Nanobody swaps against UPF0235 protein EPO44_18040

The target is the bacterial UPF0235 protein EPO44_18040.

Target sequence: MAFKIWITVKPQAKREEVKKTAEGEYAASVHAPAREGKANEALVELLADHFSVPKSSVKIIRGQTGRKKLVEIT

Starting nanobody: EVQLVESGGRLVRTGGSLRLSCAASGYTPSTYVMGWFRQAPGKEREVVAAIHSKIDSPWYADSVKGRFTISRDNAKNTVYLQMNSLKPEDTAVYYCARLDLNNRRHIDSNGFDYWGQGTQVTVSS

Folding the sequences together gives this model.
């Protein structure tokens, strides 16, 4: 089984942070540029740190090219 | 040393509600999953709900979505299962279980490391 959360990503942010916006929904601010590959790498690291889980447990399963992403954590 | 103790199972009418508790004692890892499982007579044990120690988006089996709610009280080291709109098919022994993620133990068929003794829930028509 896997836990799914919705993430809205803010690239090129001054602060890296994760804020809960609703049940199972978060806003994640990353330093990385808007290019999806860079922002996605930064997002995975930020979420892993925030939830105290290994990076390998965090996968973007929907929205790889958009700012709203479905993330699966195992 | 690690103990999980369920409580709250009883006989209730169809459409009724019931809250189960699972109290944990002993060592607690920093990252874990708590799950509620059930086993009806003659059936295999199935997971019905789970909650991650640090993620507030629980997981539910389709058969219980919208009727059951898992939650935790970290101060009491206790996990709850609120069961609403109960049906006769919810009749089972309910178990809580814990999967320790820091040690990556998968010592049974479901991957959970510790199990409670179970509490009987019976839903009458």
């Amino acid at each position: 089984m896997a836990f799914k959360i919705w993430i809205t990503v803010k690239p090129q942010a001054k602060r890296e942070e994760v804020k809960k916006t609703a049940e199972g929904e978060y806003a994640a601010s990353v330093h990385a540029p808007a290019r999806e590959g860079k922002a996605n790498e930064a997002l995975v690291e930020l979420l892993a740190d925030h939830f105290s889980v290994p990076k390998s447990s965090v996968k973007i399963i929907r929205g790889q090219t958009g700012r709203k992403k479905l993330v699966e954590i195992t | 040393e690690v103990q999980l103790v369920e409580s709250g199972g009883r006989l209730v009418r169809t459409g009724g509600s019931l809250r189960l508790s699972c109290a944990a004692s002993g060592y607690t890892p920093s990252t874990y999953v708590m799950g509620w499982f059930r086993q009806a007579p003659g059936k295999e044990r199935e997971v019905v709900a789970a909650i991650h120690s640090k993620i507030d988006s629980p997981w539910y089996a389709d058969s219980v979505k919208g009727r059951f709610t898992i939650s935790r009280d970290n101060a009491k080291n206790t996990v709850y299962l609120q069961m609403n709109s109960l049906k006769p098919e919810d009749t089972a022994v309910y178990y809580c279980a814990r999967l320790d993620l820091n040690n990556r133990r998968h010592i049974d068929s479901n991957g959970f490391d510790y199990w409670g003794q179970g509490t009987q829930v019976t839903v009458s028509s």

All structures and binding outcomes here are computational estimates, and none has been measured.

Design 1. Problem: Is A50I, in the binder's CDR2, a gain, a loss or a wash? Solution: A predicted loss. Binder A50 rests against target M1 and F3, and with isoleucine no reliable pose emerges. The branched side chain may need more room than this spot offers.

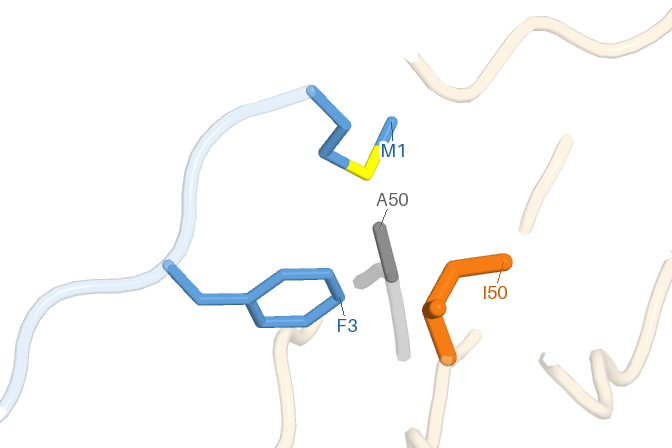
A50I beside target M1 and F3, with the old side chain gray, the new one orange and target residues blue. Each close-up shows one of several predicted models, with close polar atoms joined by dashes; a bond that most other predictions lack is treated as absent in the text.

Design 2. Problem: Which way does S57T, in CDR2, shift affinity? Solution: Upward, the model predicts. Binder 57 gives up a hydrogen bond to the backbone of target K4 and only grazes the surface. Although some other contacts go too, binder T31 gains a hydrogen bond to target S52, and binder H52 gains packing and a hydrogen bond with target F51, so the benefit may be indirect. This becomes the working design.

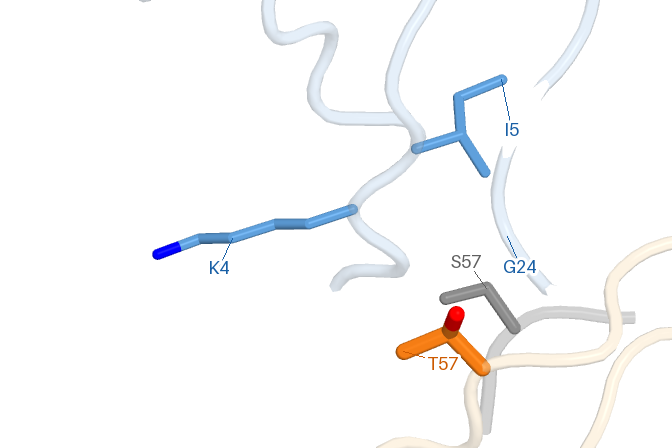
S57T with target K4, I5 and G24.

Design 3. Problem: Is A50Y, in CDR2, enhancing, neutral or detrimental? Solution: Detrimental to predicted affinity. Tyrosine still touches target M1 and F3 and adds a hydrogen bond to the backbone of target A2, but binder W59 loses its packing on target F3. The ring plausibly crowds its neighbor.

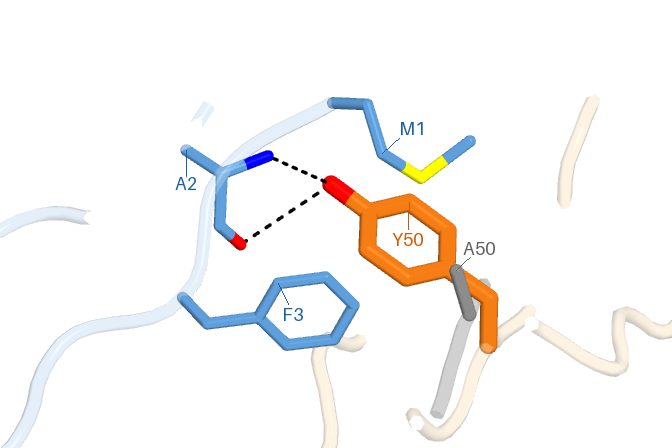
A50Y with target M1, A2 and F3.

Design 4. Problem: Where does affinity move with T31H, in CDR1? Solution: Downward, by prediction. Threonine packs against target S52 and hydrogen-bonds to it, while histidine only brushes it. A short hydroxyl side chain seems better matched to that serine.

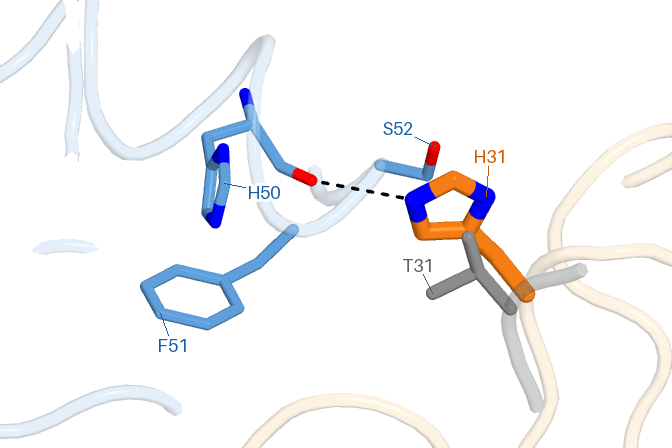
T31H with target H50, F51 and S52.

Design 5. Problem: Should I prioritize H52G, in CDR2? Solution: No; predicted binding falls sharply. Histidine lies against target F3 and F51 and hydrogen-bonds to the latter's backbone. The glycine design finds no dependable pose, probably because it removes those contacts and loosens the loop.

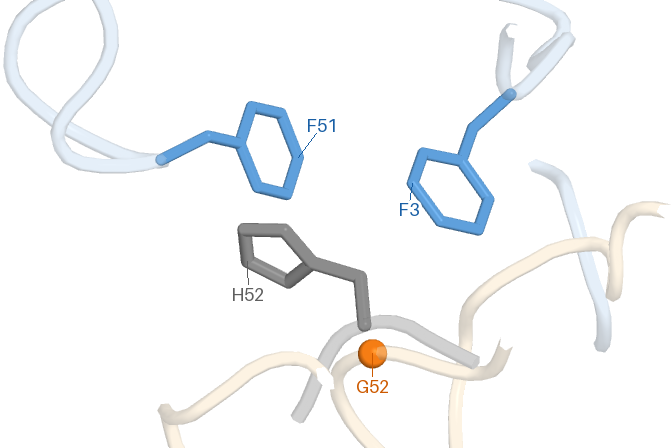
H52G laid onto the earlier design's pose, with target F3 and F51.

Design 6. Problem: A quick check on S109Y, in CDR3: gain, loss or wash? Solution: A computed gain. Serine has no steady contact, and tyrosine merely grazes target M1. Any benefit probably arises elsewhere: binder R104 gains a salt bridge to target E45 and packing on target A48, while binder I55 reaches target I73. The swap joins the working design.

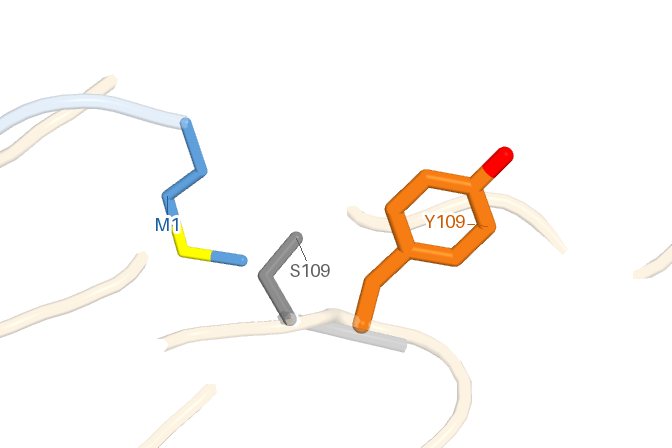
S109Y near target M1, with the old binder laid onto the new pose.

Design 7. Problem: In which direction does K54F, in CDR2, shift affinity? Solution: Steeply downward, in the model. Lysine packs against target H50 and F51 and hydrogen-bonds to the former's backbone. Phenylalanine, whose ring cannot donate that bond, keeps target F51 but loses target H50. Binder R104 also loses its bridge to target E45.

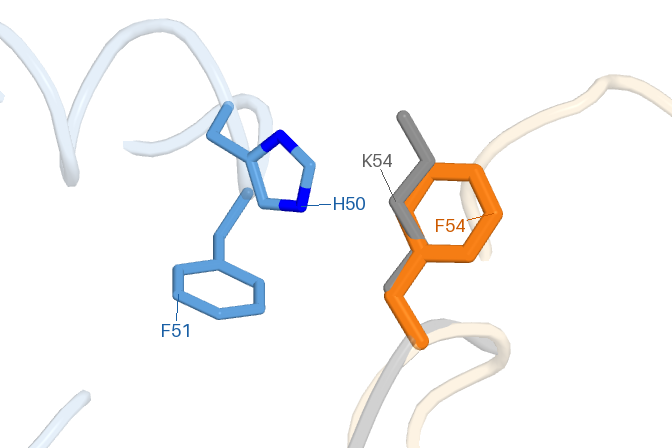
K54F with target H50 and F51.

Design 8. Problem: Are A50V and T57W in CDR2, with R105S and Y109A in CDR3, enhancing, neutral or detrimental? Solution: Strongly detrimental, as computed. Binder V50 adds contact with target F3, and the tryptophan packs against target E23 and G24. However, binder 105 loses its backbone bond to target S52, and binder R104 loses contacts with target E45, A48 and D49. No single swap can be blamed.

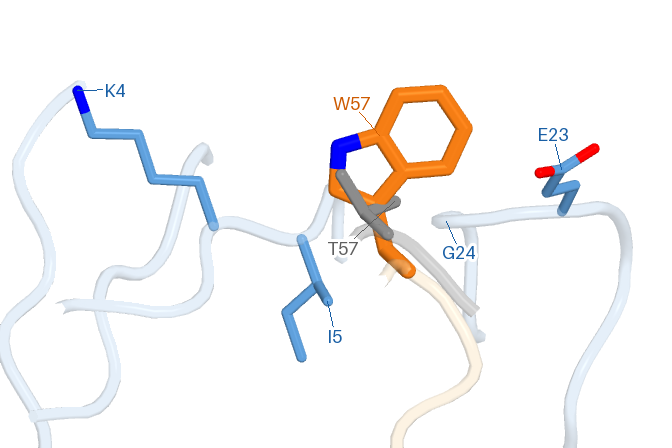
T57W with target K4, I5, E23 and G24.

Design 9. Problem: Which way does affinity move with H106K, D108N, Y109S and G111D, all in CDR3? Solution: Upward, by prediction. Binder 106 loses hydrogen bonds to target S56 and S57, binder 108 and 111 still lack steady contacts, and the restored serine grazes target M1. Binder R104 adds packing on target P54, but the contacts do not clearly explain the gain. All four swaps enter the working design.

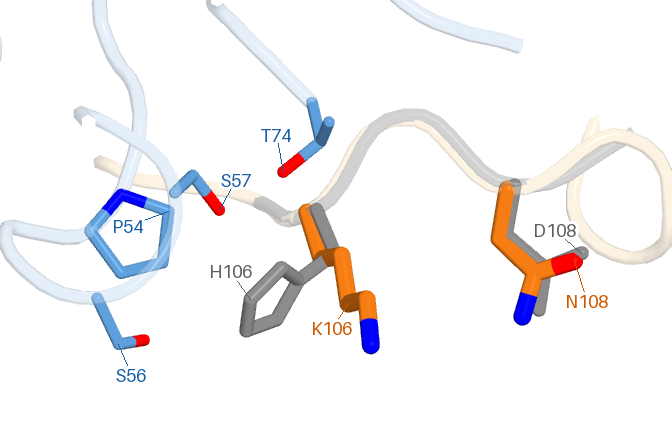
H106K and D108N with target P54, S56, S57 and T74.

Design 10. Problem: Does T31L, in CDR1, deserve priority? Solution: No; expected binding drops a long way. Leucine has no hydroxyl to replace threonine's bond to target S52. Binder H52 and K54 also lose their hydrogen bonds to the backbones of target F51 and H50, suggesting that the whole polar patch is disturbed.

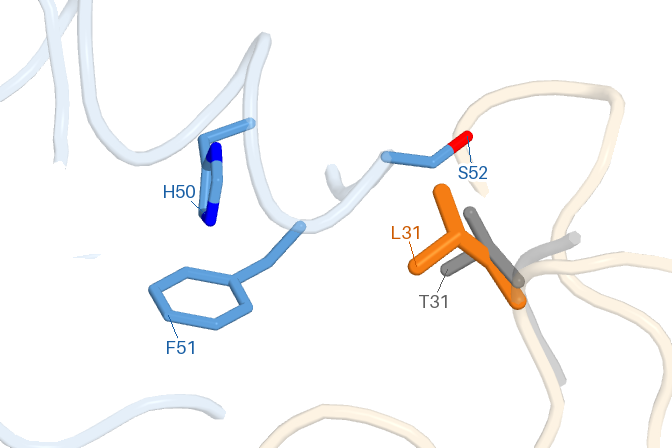
T31L with target H50, F51 and S52.

Design 11. Problem: Gain, loss or wash for N103G, in CDR3? Solution: A predicted wash. Asparagine only skims target S52 and glycine makes no steady contact, so there seems little to lose. The working design keeps N103.

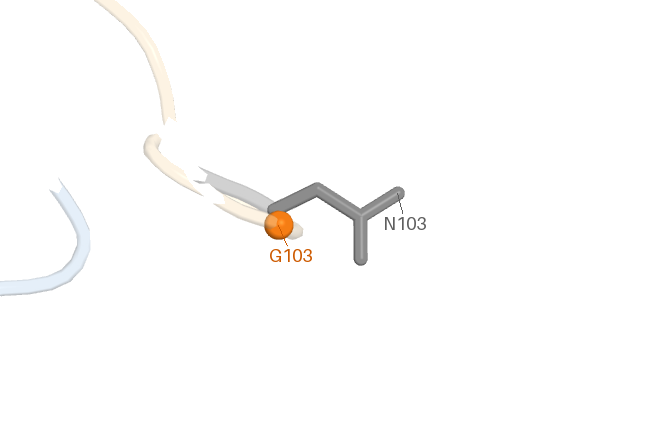
N103G, with no target residue close enough to draw.

Design 12. Problem: How does I55W, in CDR2, shift affinity? Solution: It is expected to fall greatly. Isoleucine nestles among target F3, I5, F51 and I73. Tryptophan keeps these and adds target Y26, but binder H52 leaves target F3, binder K54 loses its backbone bond to target Y26, and the bridge to target E45 breaks. The larger ring may wedge its neighbors away.

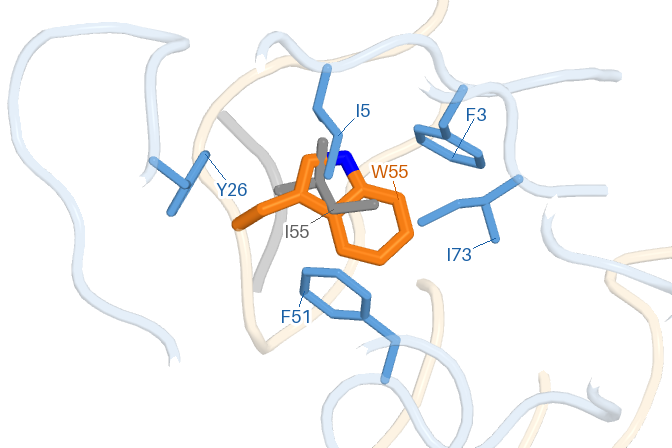
I55W with target F3, I5, Y26, F51 and I73.

Design 13. Problem: How would you classify I55L and T57Q in CDR2, together with R104G and R105E in CDR3? Solution: Very detrimental to modelled affinity. Glycine removes binder R104's salt bridges to target E45 and D49, and binder 105 loses its backbone bond to target S52. Leucine trades target I73 for Y26, while glutamine leans on target G24. The lost charge pairing is a plausible cause, though it is not isolated.

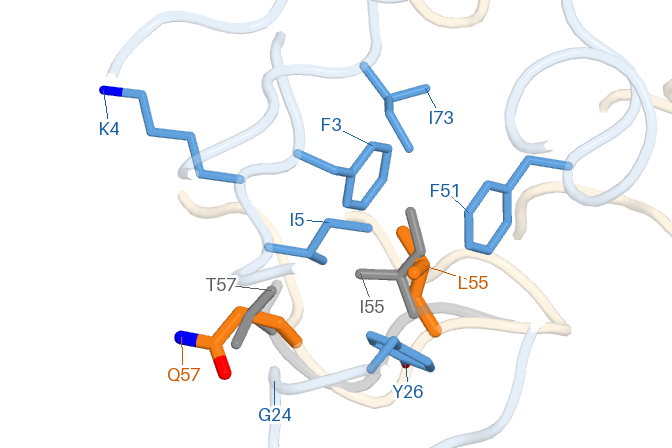
I55L and T57Q with target F3, K4, I5, G24, Y26, F51 and I73.

Design 14. Problem: Where does affinity go with I51L and W59L in CDR2, plus I107D and S109G in CDR3? Solution: Far downward, in the prediction. Both leucines keep their predecessors' contacts, and glycine loses only a light touch. Binder I107 packs against target M1, F3, V53 and T74 and pairs backbones with the last, whereas aspartate holds none of these. A charge probably suits this largely hydrophobic patch poorly, but the other swaps may contribute.

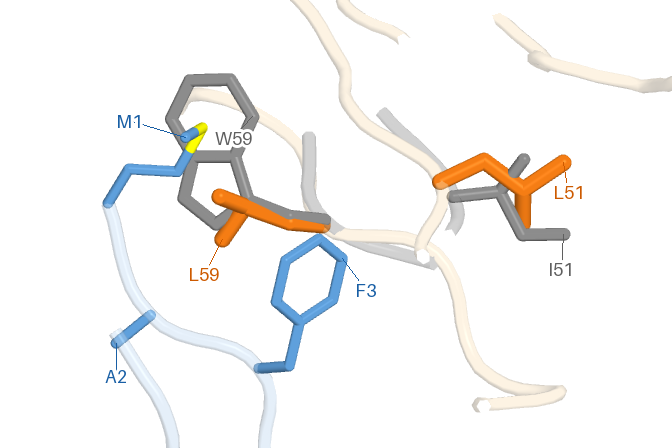
W59L and I51L with target M1, A2 and F3.

Design 15. Problem: Should I favor A50L, in CDR2, when choosing binders to make? Solution: No; predicted binding falls. Leucine touches target M1 as well as F3, but binder F112 loses target M1, and hydrogen bonds to target S52 and Y26 disappear. As with isoleucine and tyrosine, extra bulk seems unwelcome here.

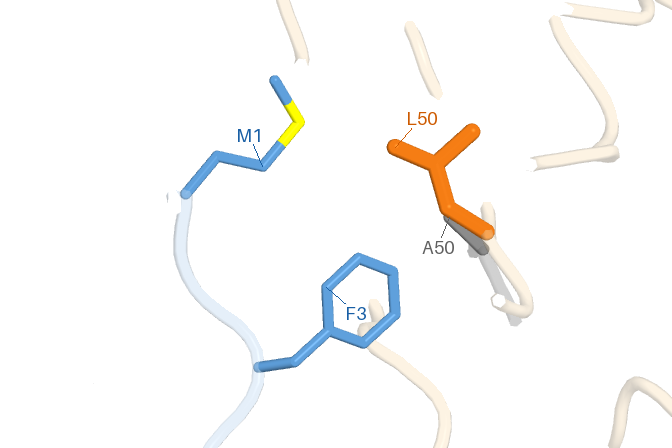
A50L with target M1 and F3.

Design 16. Problem: Do K54R and T57V in CDR2, with R104L and R105P in CDR3, make a gain, a loss or a wash? Solution: A large computed loss. Arginine keeps the charge at binder 54 but loses target H50, and leucine cannot form the bridges to target E45 and D49. Valine packs against target G24, and proline's backbone bonds to target S57 in place of S52. The individual effects cannot be separated.

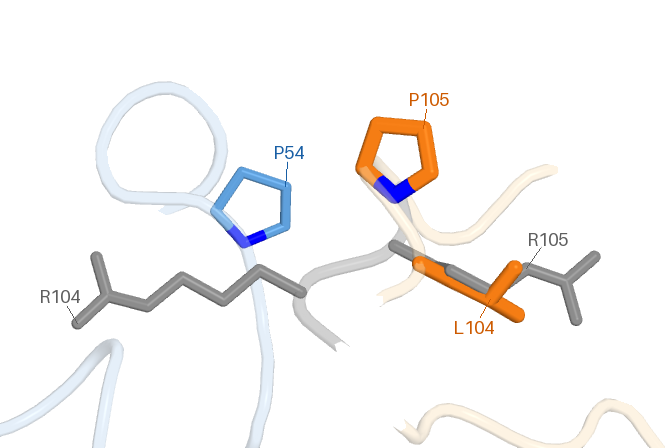
R104L and R105P near target P54, with the old binder laid onto the new pose.

Design 17. Problem: Is T31I in CDR1, combined with A50L, H52M and W59H in CDR2, enhancing, neutral or detrimental? Solution: Heavily detrimental, the model suggests. Packing at these positions largely survives, and binder H59 bonds to the backbone of target A2. Yet isoleucine and methionine lose the hydrogen bonds to target S52 and F51, and the bridge to target E45 goes. A50L is unfavorable alone, and the missing polar contacts may add to that.

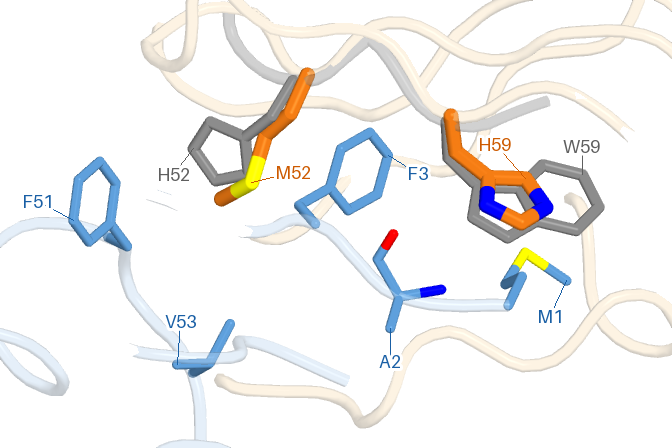
W59H and H52M with target M1, A2, F3, F51 and V53.

The best overall is design 9, predicted to bind far better than the start, with a confidently modelled interface. It carries S57T, H106K, D108N and G111D, and binder 109 is serine again.

Final nanobody: EVQLVESGGRLVRTGGSLRLSCAASGYTPSTYVMGWFRQAPGKEREVVAAIHSKIDTPWYADSVKGRFTISRDNAKNTVYLQMNSLKPEDTAVYYCARLDLNNRRKINSNDFDYWGQGTQVTVSS

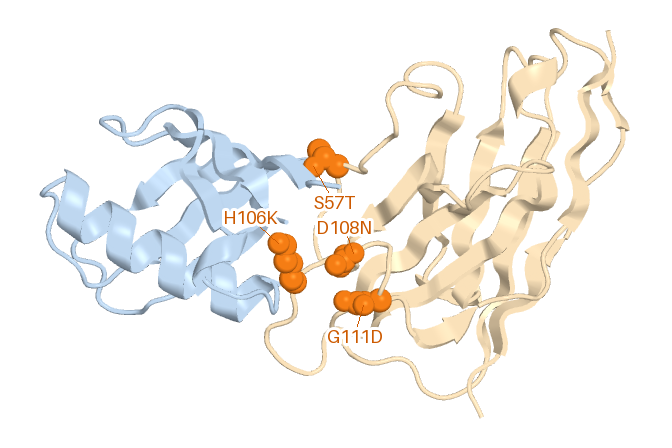
The final complex, with the target pale blue, the binder pale orange and side chains that differ from the start as orange spheres.

The predictions favor a binder that covers the hydrophobic surface around target M1, F3 and F51 without crowding it. On the binder, that means a small A50, aliphatic I55 and I107, and packing from W59 and F112.

They also favor specific polar partners. Binder T31, H52 and K54 offer side-chain hydrogen bonds to target S52, F51 and H50, respectively, and binder R105 pairs backbones with target S52. Acidic binder D56 meets target K20, while basic binder R104 bridges target E45 and D49, although its removal is tested only alongside other swaps.

The predictions disfavor extra bulk at binder 50, tryptophan at 55, and swaps that sacrifice the hydrogen bonds at 31, 52 or 54, and probably also a charge at 107. The predicted gains come from swaps outside these central positions, at binder 57 and in CDR3.